How does a small protein hold on to a surface where hydrophobic side chains lie among carboxylates? It has to cover the greasy patches while leaving each acidic group either water or a polar partner. That is the problem posed by this site on a type II toxin-antitoxin system HicB family antitoxin from Burkholderiales, paired here with a 74-residue minibinder. All structures and binding effects below come from computation, not experiment.

Target sequence: MLSYPISLTPDDNGTLLVTFPDVPEAITVGDDEEDAKVQALDALEAAFEIYFAEKRSIPMPSKAKRGQSVVTLPALVTAKVLLADEMLRQNVRKAELARRLSVNQVQVDRLLNFGHSSKIEMVESAFAVLGKRLDVRAV

Starting binder: MVKIYVFKLGDGYFLYVILSEDNSIRLILVKKVGDGLKVLHVSKKPMSRKTFEEVFKKFSEYFPDRVKEVEIEQ

Modelled complex:
């Protein structure tokens, strides 16, 4: 699981500004800390799309400082981030992945849409055609 | 009257900063799709202008080469 530190800055209107030290493109606002974390995850997932489209590595989270709030990626989002990173490492584009998986481009677009609820089997298949295997552990 | 500042975050990806008449600011992250735009994220509540100016300063420091400021008046 990947956990990204966040900065929560009170605004004059009673809301919280949310920024990510590791992902400056991800910026939003929440009503309180609970809402801020929900909005932060959505903004972060949207920002990840920018990195992937630019063929840039999605930044890995820095170590959170003592007392710093974090946003933890859901397991599926984490797997998609790792998939995107592996595709970049191997220089495999969406079209080639679609060919290896024998699926259309739309299915791969959804797979690399970090907010889309893809089936885990599809993610596993994508890693398999890249010569990799997901290792899942409960902790 | 509404002012819209557009920051390019990547090829076809933009952060729209909308300055409302009450000087509040809302953030909208969009993606160009054909001739239109797809909204990727909208800030739930507007931020104050003072807060935006602090964020903008830090944002420019993080991305000196990737940020273009464009003022659009309507």
């Amino acid at each position: 699981m990947l956990s990204y530190p966040i900065s929560l800055t009170p605004d004059d209107n009673g809301t919280l500004l949310v920024t990510f030290p590791d992902v400056p493109e991800a910026i939003t606002v929440g009503d309180d800390e609970e809402d801020a974390k929900v909005q932060a995850l959505d903004a972060l997932e949207a920002a990840f799309e920018i990195y992937f489209a630019e063929k840039r590595s999605i930044p890995m989270p820095s170590k959170a400082k003592r007392g710093q709030s974090v946003v933890t990626l859901p397991a599926l989002v984490t797997a998609k981030v790792l998939l995107a990173d592996e595709m970049l490492r191997q220089n495999v584009r969406k079209a080639e992945l679609a060919r290896r998986l024998s699926v259309n481009q739309v299915q791969v677009d959804r797979l690399l849409n970090f907010g889309h609820s893809s089936k885990i089997e599809m993610v596993e298949s994508a890693f398999a055609v890249l010569g990799k295997r997901l290792d899942v552990r409960a902790v | 009257m509404v002012k819209i500042y557009v920051f390019k975050l990547g090829d076809g990806y933009f952060l729209y900063v909308i300055l409302s008449e009450d000087n509040s600011i809302r953030l909208i992250l969009v993606k160009k799709v054909g001739d239109g735009l797809k909204v990727l994220h909208v800030s739930k509540k507007p931020m104050s202008r003072k807060t935006f100016e602090e964020v903008f300063k830090k944002f420019s420091e993080y991305f000196p080469d990737r940020v273009k400021e464009v003022e659009i008046e309507q």

In the starting model, the binder's sheet lays Leu9, Tyr13 and Leu29 against a target helix around Ile50, while binder Leu27 and Val55 meet Ile27 on a target strand. Binder His41 spans that strand and helix, and binder Ser48 and Thr51 hydrogen bond to target Asp11. Every mutation is in the binder, and each variant is built on and compared with the best design so far, which I call the reference.

My guess from the modelling is that Leu27Val leaves binding about unchanged. Leu27, on the binder's third strand, packs against target Ile27, and the shorter valine only grazes it. That bit of packing seems dispensable when the replacement is small and nonpolar. The reference keeps leucine.

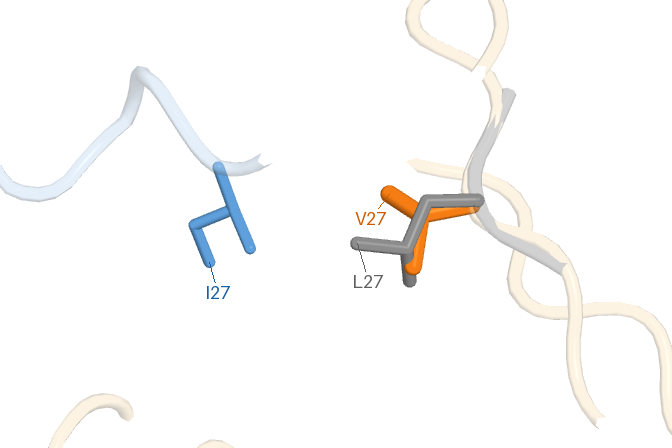
Leu27Val beside target Ile27, with the old side chain in gray, the new one in orange and the target in blue. The close-ups each come from a single predicted structure, whose polar contacts are dashed; some don't hold up in repeat predictions, and the text doesn't count them.

The Asp11Ser variant probably binds about as strongly as the reference, going by the prediction. Binder Asp11 sits in a loop and makes a backbone hydrogen bond to target Glu54. Serine keeps it, adds a side-chain hydrogen bond and rests against target Ala53 and Glu54. The new bond may do little more than replace one to water, and the mutation is not kept.

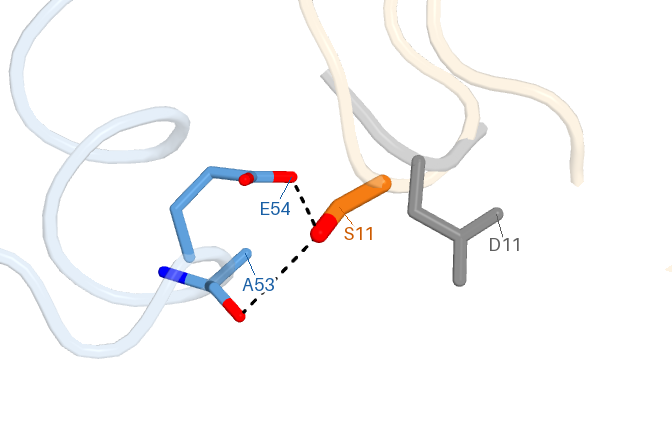
Asp11Ser with target Ala53 and Glu54.

The Lys31Arg variant is expected to bind more tightly than the reference. Either side chain reaches from the third strand to form a salt bridge with target Glu49, while elsewhere binder Phe59 gains packing on target Ile27. Since the charge pair exists either way, the gain may reflect a small adjustment of the wider interface. This variant becomes the reference.

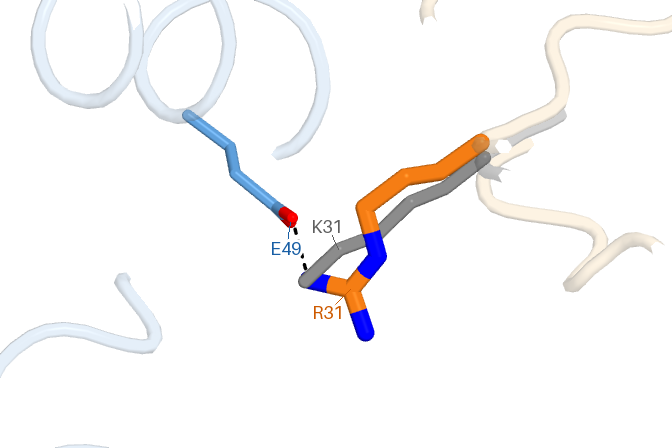
Lys31Arg with target Glu49.

Gly10Ser+Arg31Lys+His41Leu is predicted to be very detrimental to binding. The variant has no reliable docked structure, so only the old contacts can guide us. Binder Gly10 skims target Ile50 and Glu54, Arg31 pairs with target Glu49, and His41, on the fourth strand, hydrogen bonds to target Thr28 and Asp42. Leucine cannot make those hydrogen bonds, which makes it my suspect, though the mutations are not separated here. None is kept.

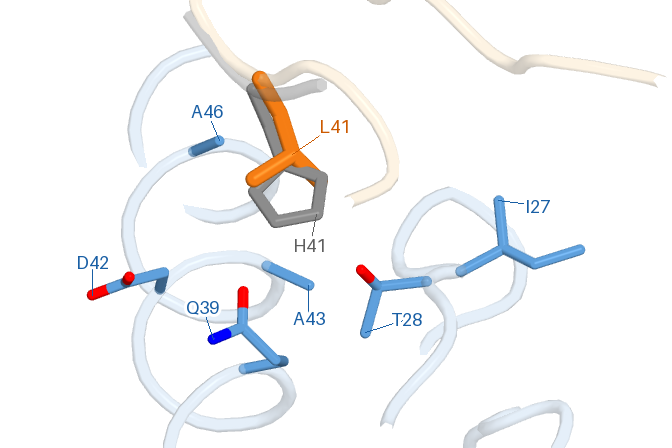
His41Leu among target Thr28, Asp42, Ala43 and their neighbours.

The predicted change in binding for Ser48Thr is essentially none. Threonine preserves this loop residue's backbone and side-chain hydrogen bonds to target Asp11 and, with its extra methyl group, adds packing on target Asp11 and Asn13. The shared hydrogen bonds presumably do the work. Serine stays in the reference.

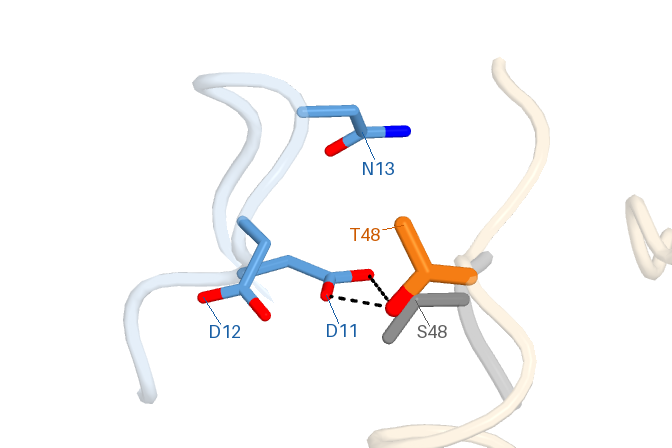
Ser48Thr with target Asp11, Asp12 and Asn13.

It seems from the modelling that Lys45Arg is inconsequential for binding. The loop lysine already lies against target Thr15 and forms a salt bridge with target Asp31. Arginine does the same and also reaches target Val29. Either cation appears adequate, so the reference stands.

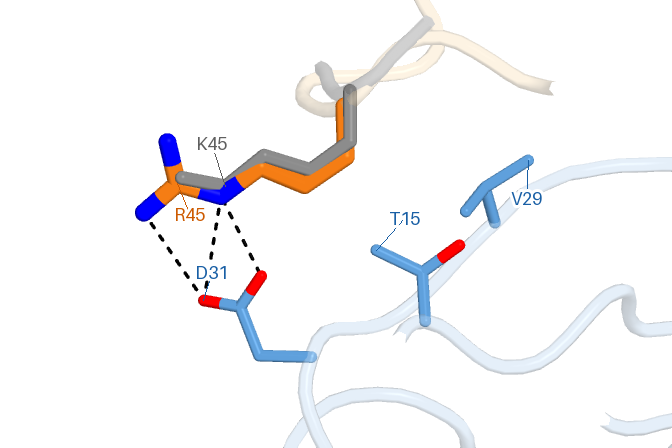
Lys45Arg with target Thr15, Val29 and Asp31.

I expect Leu9Tyr+Tyr13Val+Lys45Tyr to weaken binding greatly. No dependable pose emerges. In the reference, binder Leu9 and Tyr13 both cover target Ile50, Tyr13 hydrogen bonds to target Glu49, and Lys45 pairs with target Asp31. Enlarging one sheet residue while shrinking its neighbour could spoil the fit against the helix, and tyrosine at 45 removes a charge. The blame cannot be divided, and the set is dropped.

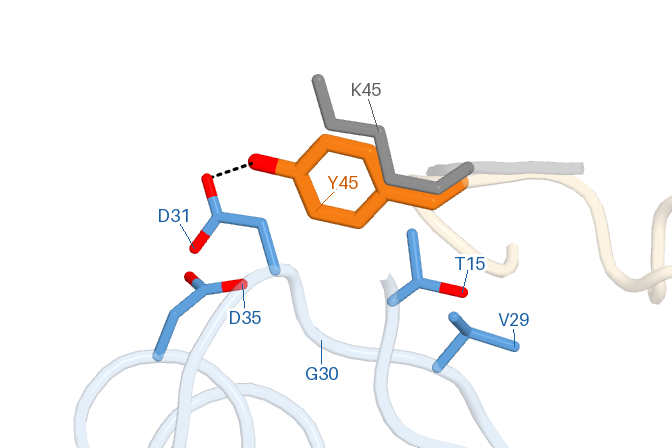
Lys45Tyr near target Thr15, Val29, Asp31 and Asp35.

The Leu9Arg+Leu40Phe+Lys44Val variant probably binds far less strongly, according to the computation. It cannot be placed on the target with confidence. Beforehand, binder Leu9 contacts target Glu25 and Ile50, Leu40 leans on target Glu49, and Lys44 only brushes target Gln39. Putting a charge against target Ile50 is one plausible cost and the bulk of phenylalanine is another, but neither is tested alone. The reference is unchanged.

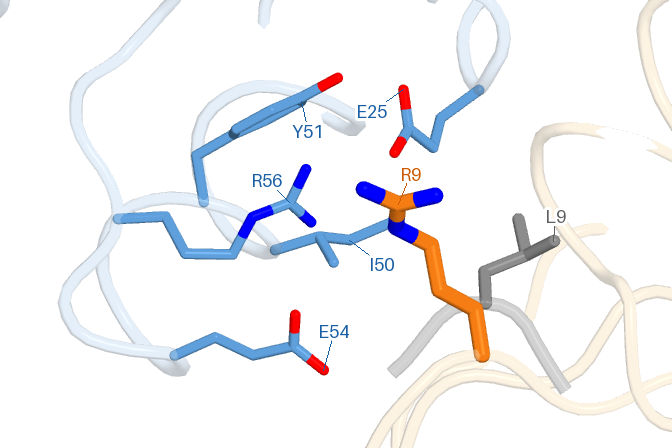
Leu9Arg laid onto the earlier design's pose, near target Glu25, Ile50, Glu54 and Arg56.

The His41Tyr variant should, by prediction, bind much less tightly than the reference. Tyrosine still packs against target Thr28, Asp42 and Ala43 and still hydrogen bonds to that threonine, but the bond to the aspartate is gone. I infer that the compact imidazole, with a nitrogen on each side of its ring, links strand and helix in a way the longer phenol cannot. Covering a carboxylate without bonding to it is generally costly. Histidine stays.

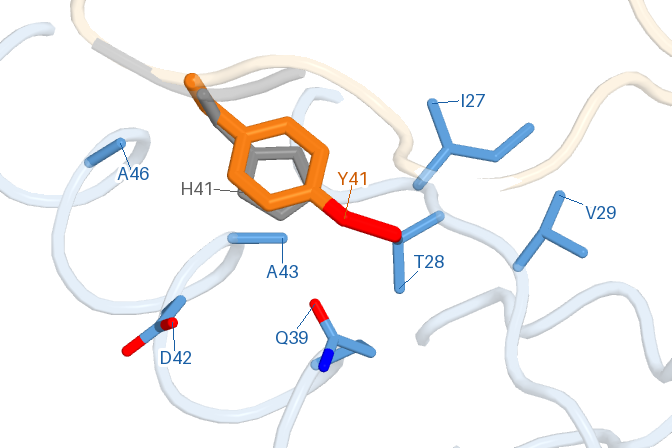
His41Tyr among target Thr28, Asp42, Ala43 and nearby residues.

Applied to the reference, Gly10Ala+Ile28Ala+Ser48Thr is predicted to benefit binding. Alanine at 10, on the first strand, packs against target Glu54, which glycine hardly reaches. Binder position 28 has no lasting target contact before or after, and Thr48 again adds packing on target Asp11 and Asn13. Elsewhere, binder Ser43 settles onto target Val29, and binder Asp11 loses its backbone bond to target Glu54. Ser48Thr alone looks neutral, which points to the alanines or to the combination. All three mutations enter the reference.

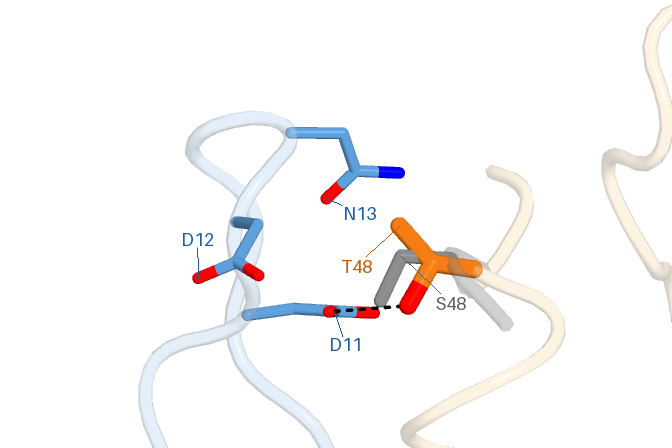
Ser48Thr in the combined variant, with target Asp11, Asp12 and Asn13.

For Ser43Tyr, the computed change in binding is a large decrease. The small loop serine lies against target Val29, whereas tyrosine packs on target Ile27 and Thr28 and hydrogen bonds to the backbone of that isoleucine. Meanwhile binder Leu9, Leu27 and Phe63 lose their packing on target Ile50, Ile27 and Pro24, respectively. The ring apparently wins local contacts by disturbing the broader hydrophobic fit, and it is not kept.

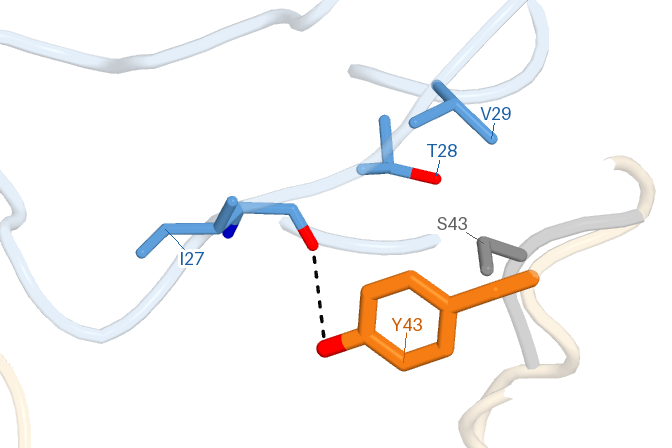
Ser43Tyr with target Ile27, Thr28 and Val29.

In the model, Ser43Glu appears unfavorable to binding. Glutamate keeps the contact with target Val29 and adds target Thr28, but binder Lys45 comes off that valine. As with tyrosine, a larger residue seems to displace other contacts, and a negative charge may also sit poorly on this acidic target. Serine remains.

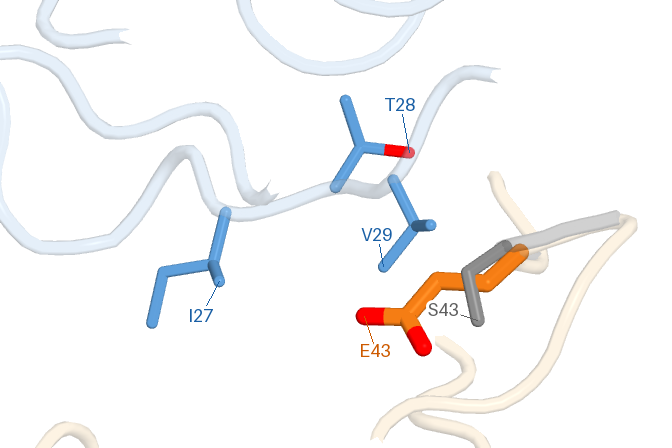
Ser43Glu with target Ile27, Thr28 and Val29.

My reading of the prediction is that Leu27Arg weakens binding sharply. Arginine still lies against target Ile27 and adds a hydrogen bond to its backbone. However, binder Ser43 and Lys45 both lose target Val29, and binder Arg31 ends up near the like charge of target Lys94. Given that valine is tolerated, the likely trouble is a long, charged side chain in a nonpolar spot. Leucine is retained.

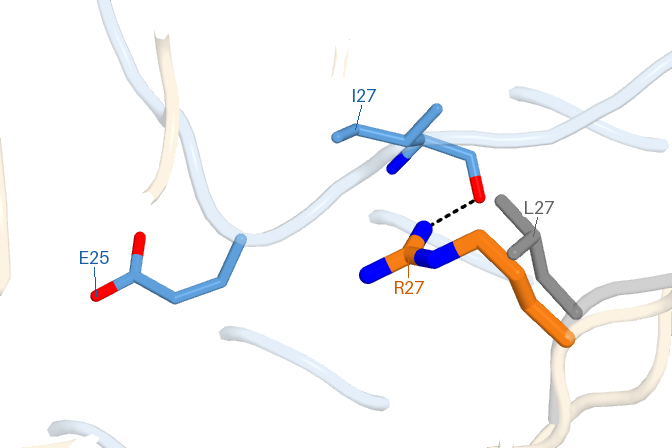
Leu27Arg with target Glu25 and Ile27.

The Lys50Arg+Tyr62Ser+Phe63Asn variant probably binds less strongly, as modelled. Position 50, in the binder's helix, makes only glancing contact with target Asp12 as either residue. Binder Tyr62 and Phe63 cover target Pro24, with Phe63 also on target Glu25, and their small polar replacements hold no steady contact. Lost aromatic packing is the natural explanation, although neither ring is tested separately. The reference stands.

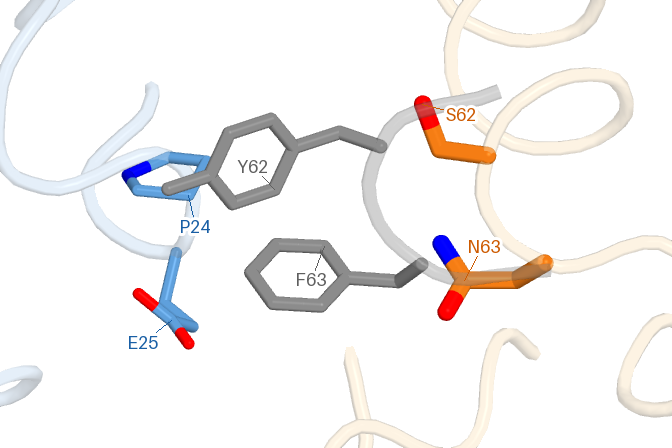
Tyr62Ser+Phe63Asn with target Pro24 and Glu25.

The Ala10Tyr variant is expected to bind less tightly than the reference. Alanine touches just target Glu54, while tyrosine also packs on target Ile50 and Arg56 and hydrogen bonds to target Glu25 and Arg56. In exchange, binder Leu9 leaves target Ile50, and binder Tyr13 loses both its hydrogen bond and its packing with target Glu49. Those displaced contacts seem to be worth more than the new ones, and alanine stays.

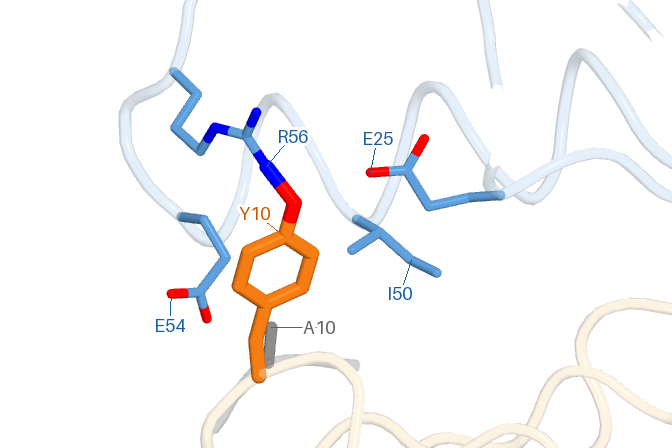
Ala10Tyr with target Glu25, Ile50, Glu54 and Arg56.

Met47Ile is predicted to be beneficial for binding. The loop methionine packs against target Val29, whereas isoleucine only skims that residue and target Asp11, Asn13 and Leu17, so its own contacts do not explain the gain. Elsewhere, binder Leu15 now meets target Ile27 and binder Thr48 meets target Asp12. Perhaps the branched, less flexible side chain helps the loop seat itself. This variant becomes the reference.

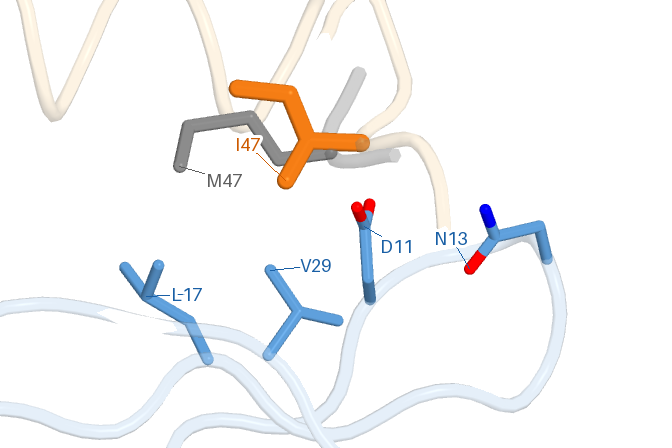
Met47Ile with target Asp11, Asn13, Leu17 and Val29.

For Arg31Lys, the computed binding change is about nil. Lysine maintains the salt bridge to target Glu49. Arginine's earlier advantage therefore seems to depend on the surrounding sequence, and this reversal is an unlikely culprit in Gly10Ser+Arg31Lys+His41Leu. The reference keeps arginine.

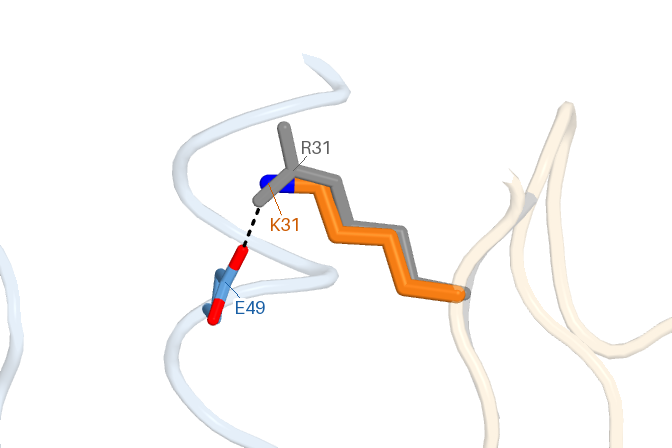
Arg31Lys with target Glu49.

Placed in the reference, His41Arg+Ser43Val+Lys50His looks strongly unfavorable to predicted binding. Arg41 keeps a hydrogen bond to target Thr28, bonds to target Gln39 and trades histidine's hydrogen bond with target Asp42 for a salt bridge. Val43 touches target Thr28 as well as Val29. His50 loses the salt bridge that Lys50 makes with target Asp12 in this reference, and binder Leu40 comes off target Glu49. Crowding at 41 and 43 or the lost charge pair could each contribute, and the variant is discarded.

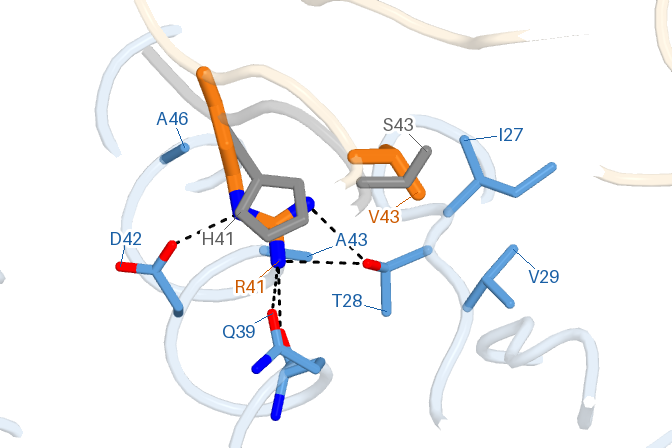
His41Arg+Ser43Val among target Thr28, Val29, Gln39, Asp42 and their neighbours.

The best design overall is the starting binder with Gly10Ala+Ile28Ala+Lys31Arg+Met47Ile+Ser48Thr. It is predicted to bind far better than the start, and its interface is modelled with confidence.

Final binder: MVKIYVFKLADGYFLYVILSEDNSIRLALVRKVGDGLKVLHVSKKPITRKTFEEVFKKFSEYFPDRVKEVEIEQ

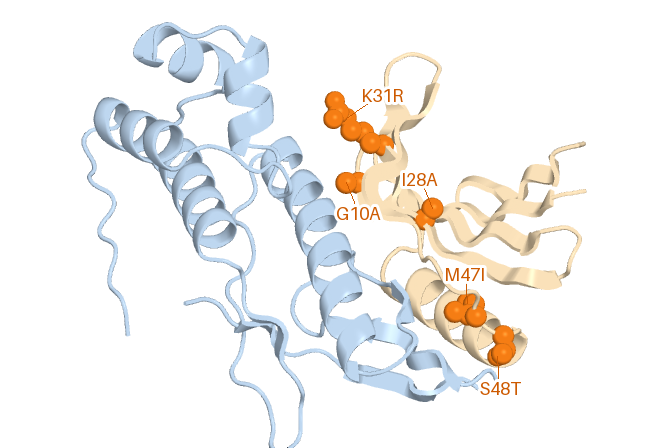
The final complex, with the target in pale blue, the binder in pale orange and the side chains that differ from the start as orange spheres.

For this target, the predictions favor a broad nonpolar surface with well-placed polar partners. Binder Leu9, Tyr13 and Leu29 cover target Ile50, binder Leu15, Leu27, Val55 and Phe59 gather around target Ile27, and aromatic character at binder positions 62 and 63 appears to suit target Pro24. Histidine is preferred at binder position 41, where it links target Thr28 and Asp42. Lysine or arginine serves at 31 and 45, opposite target Glu49 and Asp31, and serine or threonine serves at 48, opposite target Asp11. Isoleucine is favored over methionine at 47.

The predictions argue against bulk at binder positions 10 and 43, where alanine and serine fit, and against an acid at 43, arginine at 27 or tyrosine at 41. Be especially wary of a larger side chain that gains contacts of its own while its neighbours lose their hold on target Ile27, Val29 or Ile50.